The target is an AlpA family phage regulatory protein from Betaproteobacteria.

Target sequence: MSNQLIRVKELAKLLCVSDTIIWNWVNPNNRRYHPEFPKPIKISPNVTAWRKSEITAYLDQLAAEQQNPLDKPTSKGQ

Starting binder: SEELIREFEEIVNGLGSEKYRELFERSRRSGTMKALYRAAGAIIRIMSEAEEAGEKKLSKAERRRKRRERLRLSALFPRLSEAVKAEQAAAQ

This is the structural model for those sequences.
């Protein structure tokens, strides 16, 4: 069973993105802030991690939000 | 189409992401092109945002592989969209 908590370097590898972009996504003062991205957990003042299951749920949410081409014919067909 | 599914699988294997592979596998088990289309859209959305930040710490080989798979996925996406439309037409 894999560890339920992962730190930024492992998370970046799992999502094929940089550590920097992940920190931008979770910072409310950043232009690239993503309020729906899973919030990190502060294990201690110097240690921040994410629950792996919350990353899985986030990917599922993005997939569910993907606009289906099937839903466009009604607006197009009028 | 089995060719589109195989190409998508090759792409997620090439990315080396356990999370994207899990998303692909769940979408494949769903049995619809709509699920595969949605999974691809989610991965593209995450990875396109990452391109803007740049990836300066990866090895040259890793950056090249990641970029190649990202481009392959972007090229696959409209073909998945057409497959979803064909699936809807067949289900009427």
């Amino acid at each position: 069973m894999s560890n339920q908590l992962i730190r930024v370097k492992e998370l970046a590898k799992l999502l094929c993105v940089s550590d920097t972009i992940i920190w931008n996504w979770v910072n409310p003062n950043n232009r690239r802030y993503h309020p729906e991205f899973p919030k990190p957990i502060k294990i201690s003042p110097n240690v921040t991690a994410w629950r792996k299951s919350e990353i899985t749920a986030y990917l599922d949410q993005l997939a569910a939000e993907q606009q289906n081409p099937l839903d466009k014919p009604t607006s197009k067909g009028q | 189409s089995e060719e589109l599914i195989r190409e998508f699988e090759e792409i997620v294997n090439g990315l080396g992401s356990e999370k994207y592979r899990e998303l692909f596998e769940r979408s494949r088990r769903s049995g619809t092109m709509k699920a595969l289309y949605r999974a691809a859209g989610a991965i593209i959305r995450i990875m396109s945002e990452a391109e803007e930040a740049g990836e300066k710490k990866l090895s040259k080989a890793e950056r090249r592989r990641k970029r190649r798979e990202r481009l392959r996925l972007s090229a696959l996406f409209p073909r998945l969209s057409e497959a979803v439309k064909a699936e809807q037409a067949a289900a009427q």

All structures and binding changes described here are computed predictions, unconfirmed by experiment.

## Round 1: R38E + E52D + Q88V

Together, R38E + E52D + Q88V are predicted to diminish binding sharply. In the starting binder, R38 and E52 on helix 3 meet the target's A63/Q66 and R32 respectively, while Q88 on helix 4 touches target L70. The variant has no reliable placement, and no single swap can be blamed. The start remains the working design.

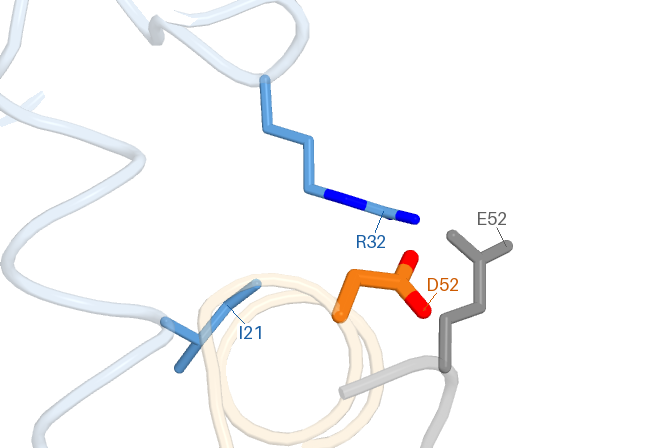
E52D, overlaid on the earlier pose near target I21 and R32, with the old side chain gray, the new one orange and target residues blue. The close-ups each come from a single predicted structure, whose polar contacts are dashed; the text goes by what most predictions agree on, which may be fewer bonds.

## Round 2: Y37Q

Y37Q brings a large predicted loss and is dropped. The helix 3 tyrosine rests against target Q66 and P69; with glutamine, no convincing complex emerges. Aromatic rings pack well against proline, and a flexible amide probably cannot replace that broad surface.

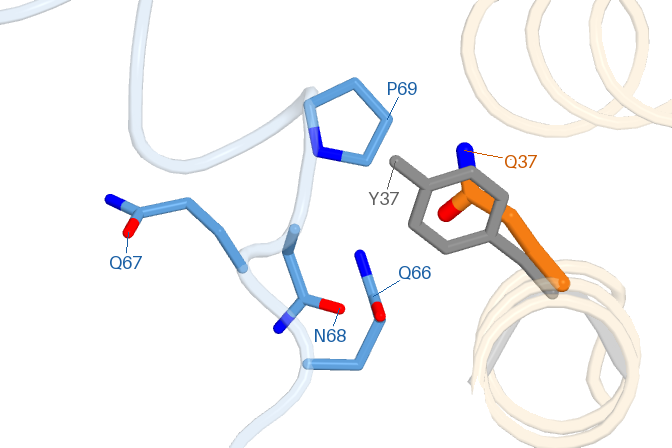
Y37Q, overlaid on the earlier pose beside target Q66 and P69.

## Round 3: R38L

With R38L, the design is predicted to bind far worse, so arginine stays. It lies along target A63 and Q66, whereas the leucine variant cannot be placed reliably. Hydrophobicity alone seems insufficient here, and arginine's reach or polar tip may matter.

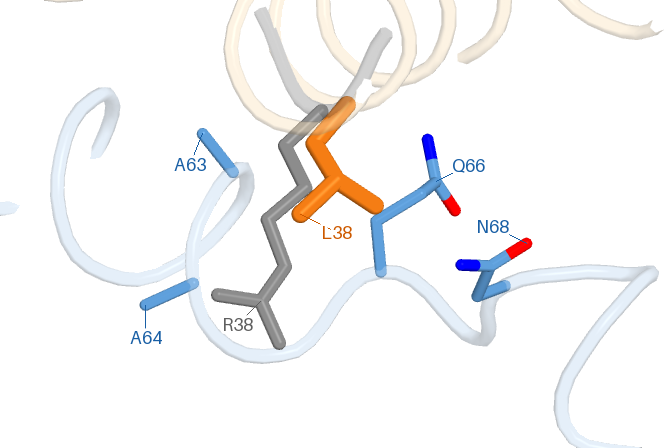
R38L beside target A63, Q66 and N68.

## Round 4: A53E

A53E is predicted to boost binding and enters the working design. Alanine on helix 3 touches only target I21. Glutamate keeps that contact, hydrogen-bonds to target N24 and forms a salt bridge with target R32, which binder E52 gives up. Binder A50 also reaches target I21. The added polar and packing contacts plausibly explain the benefit.

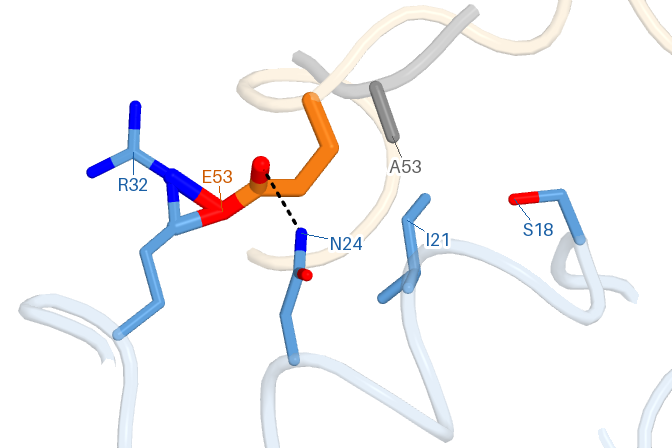
A53E among target I21, N24 and R32.

## Round 5: Y20R

A steep predicted loss follows Y20R, which is discarded. This helix 2 tyrosine nestles against target L15, C16 and L59 while hydrogen-bonding to the backbone of that L15. Arginine leaves the binding pose uncertain, probably because its charge suits this nonpolar patch poorly.

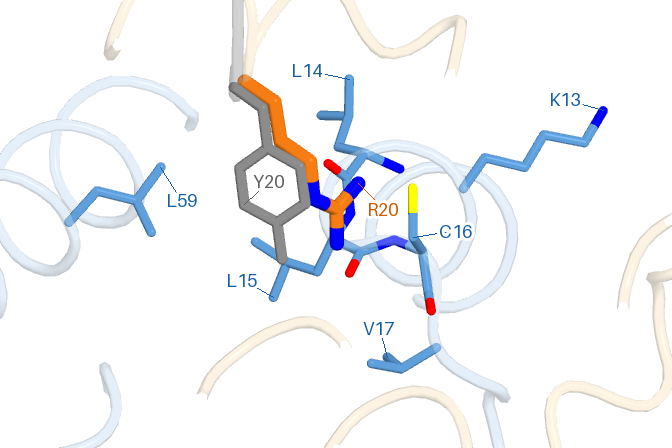
Y20R, overlaid on the earlier pose near target L15, C16 and L59.

## Round 6: E18I

E18I leaves predicted binding essentially unchanged and is not kept. This helix 2 position trades a salt bridge with target K52 for packing against target L14, while binder K85 loses touch with target P69. The changes may roughly cancel.

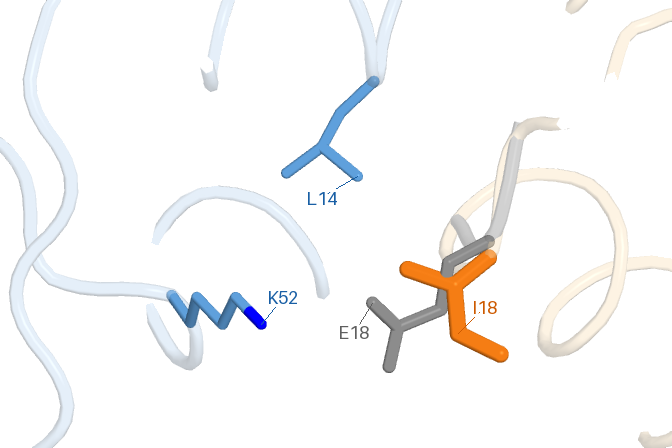
E18I beside target L14 and K52.

## Round 7: K19L

K19L yields a large predicted gain and joins the working design. Like lysine, leucine on helix 2 touches target L14 and K52, though it cannot hydrogen-bond to target T56. Binder S17 gains packing against target L14 and binder E22 pairs with target K52, while binder E53 loses its salt bridge to target R32. Leucine probably suits the nonpolar surface better and removes a positive charge beside the target's lysine.

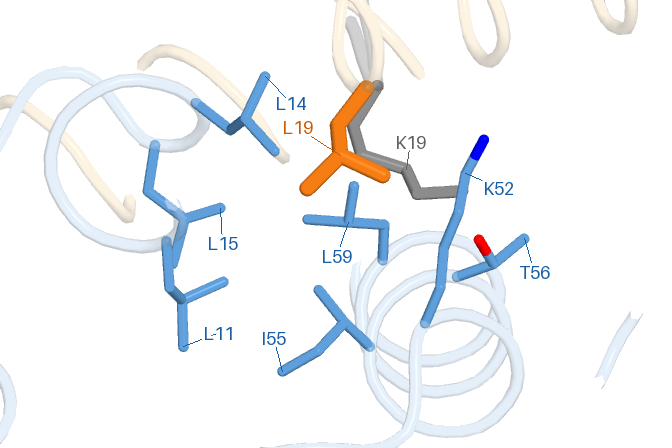
K19L among target L14, K52, T56 and L59.

## Round 8: R26I + E55D + K66T

The R26I + E55D + K66T variant is predicted to bind worse and is set aside. On helix 2, I26 cannot keep arginine's salt bridge to target D60. On helix 4, T66 hardly reaches target C16, losing lysine's hydrogen bond to its backbone. Loop residue D55 adds a hydrogen bond to target S18, but binder R45 loses its bridge to target E65. The broken polar links may outweigh the additions, though the swaps' effects cannot be separated.

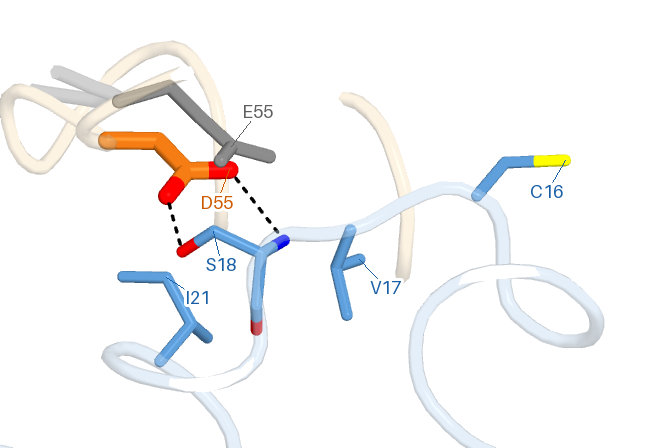
E55D near target V17, S18 and I21.

## Round 9: F77Y

Predicted binding holds steady with F77Y, so phenylalanine stays. Either ring on helix 4 only grazes target Q66, apparently leaving the added hydroxyl little to do.

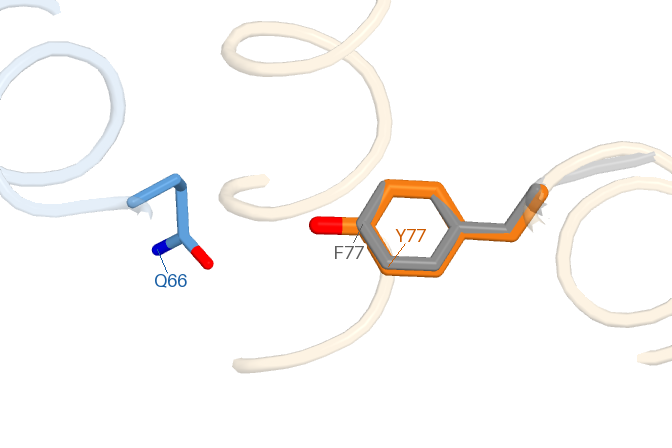
F77Y beside target Q66.

## Round 10: E53A

Reversing the earlier swap with E53A makes little predicted difference, and the working design keeps E53. Alanine still touches target I21 and R32 but lacks glutamate's hydrogen bond, now directed to target W25. Glutamate's advantage may have faded when its salt bridge disappeared in round 7: a residue's value can depend on the rest of the design.

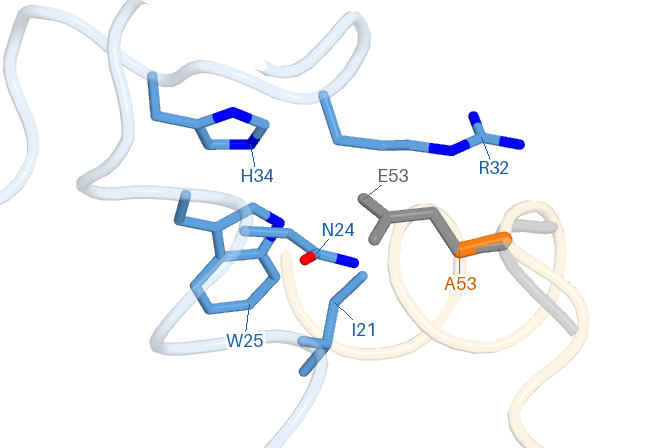
E53A among target I21, W25 and R32.

## Round 11: L19W + E22Y + V84M

L19W + E22Y + V84M is predicted to diminish binding greatly and is rejected. Beforehand, binder L19 touches target L14 and K52, binder E22 pairs with that lysine, and V84 on helix 4 meets target P69. Afterward, no dependable pose remains. Crowding by larger side chains and removal of the negative charge are both possible causes.

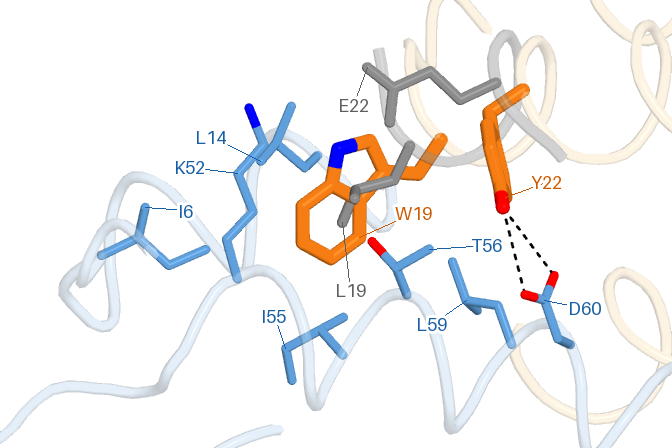
L19W + E22Y near target L14, K52 and L59.

## Round 12: L19H + R38K + K66R

Combining L19H + R38K + K66R produces a large predicted loss, leaving the working design as it is. H19 adds contact with target I55 and L59, but its polar ring may suit them poorly. Binder K38 and R66 lack their predecessors' hydrogen bonds to the backbones of target Q66 and C16, respectively. Salt bridges to target K52 and E65 also vanish. Whichever swap matters most, preserving charge does not guarantee preserving hydrogen bonds.

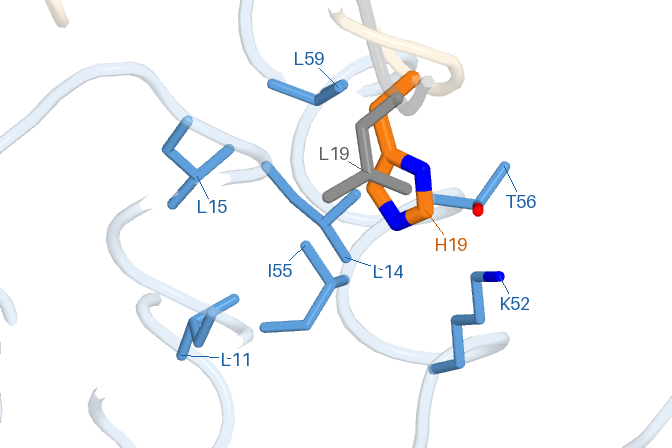
L19H among target L14, K52, I55 and L59.

## Round 13: K34L + E53A + E55D

The K34L + E53A + E55D variant is predicted to bind better and becomes the working design. L34 on helix 3 settles against target N68, which lysine scarcely reaches. A53 keeps contact with target R32 but lets go of I21 and W25. D55 retains the hydrogen bond to target S18's backbone, adds one to its side chain, and shifts its packing from target V17 to S18 and I21.

Since E53A alone is neutral, the other swaps are likelier contributors. Neither is isolated, however, and E55D also appears in round 8's losing combination.

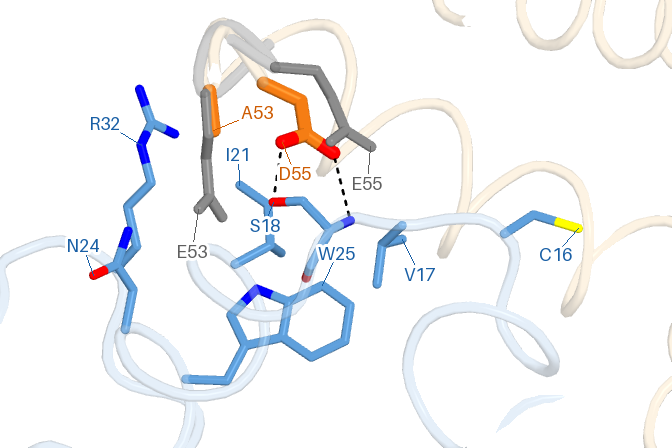
E53A + E55D near target S18, I21, W25 and R32.

## Round 14: E52Q

E52Q has no appreciable effect on predicted binding and is not adopted. Glutamate now only brushes target R32, so there is no salt bridge to sacrifice. The glutamine variant makes a backbone hydrogen bond with that arginine, evidently to little advantage.

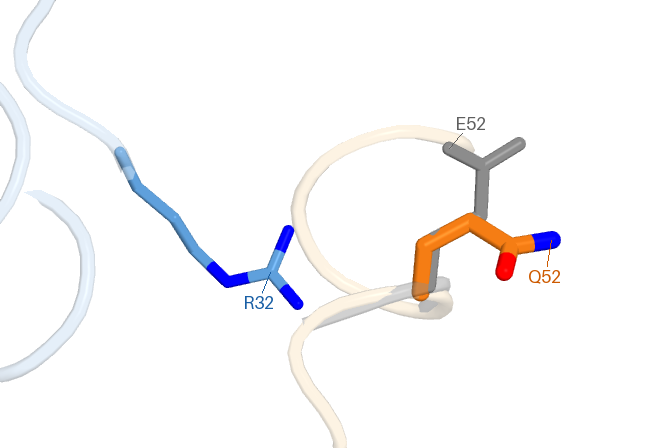
E52Q beside target R32.

## Round 15: D55A

With D55A, the design is predicted to bind about as well, and aspartate stays. Alanine gives up the hydrogen bonds to target S18 and the packing around S18 and I21. The contacts do not explain this tolerance, which cautions against crediting D55 for round 13.

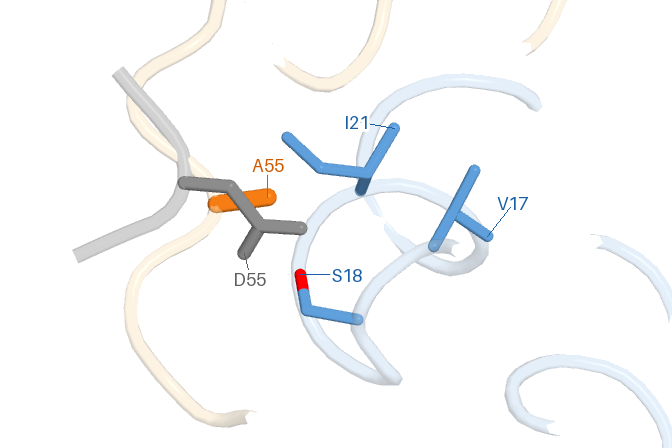
D55A near target V17, S18 and I21.

## Round 16: A39V + G41N + D55M

A39V + G41N + D55M gives a predicted loss and is not carried forward. On helix 3, V39 remains at the fringe of target A63, while N41 adds a hydrogen bond to target Q66. M55 leaves target S18 and I21 for C16 and V17. Binder R45 loses its bridge to target E65, and binder A50 and A53 lose packing, suggesting a disturbance along the helix that cannot be assigned to one swap.

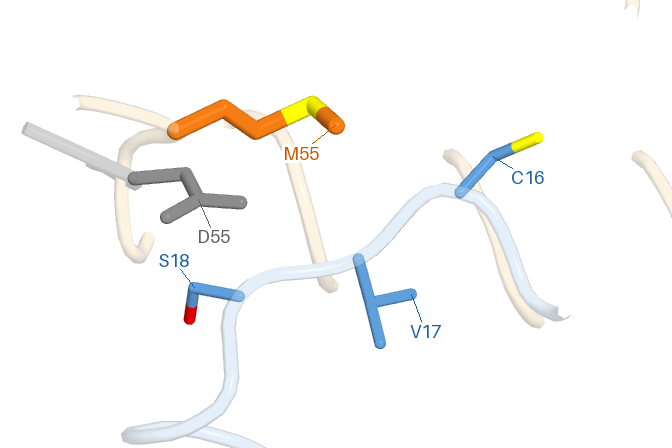
D55M near target C16, V17 and S18, with the old binder overlaid on the new pose.

## What the predictions favor

The best design overall comes from round 13 and is predicted to bind far better than the start. It carries K19L + K34L + E55D, with position 53 back at alanine.

Final binder: SEELIREFEEIVNGLGSELYRELFERSRRSGTMLALYRAAGAIIRIMSEAEEAGDKKLSKAERRRKRRERLRLSALFPRLSEAVKAEQAAAQ

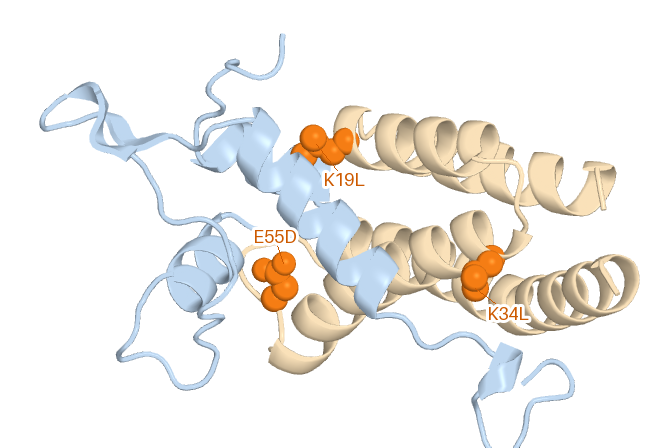
The whole final complex, with the target pale blue, the binder pale orange and side chains that differ from the start as orange spheres.

On binder helix 2, the predictions favor leucine at 19 and tyrosine at 20 against the target's nonpolar L14, L15, C16 and L59. Binder E22 and R26 supply complementary charges for target K52 and D60, though neither is tested alone. On helix 3, the favored residues are an aromatic Y37 against target P69 and a long, hydrogen-bonding R38 along target A63 and Q66. Binder R45's bridge to target E65 and K66's contact with target C16 also look worth preserving, while support for binder L34 and D55 comes only in combination.

Binder positions 18, 52, 55 and 77 tolerate the single swaps tried, and the preference at 53 depends on context. The predictions argue against positive charge at 19 or 20, removing the ring at 37, and replacing arginine at 38. Less directly, they also discourage bulky or polar rings at 19.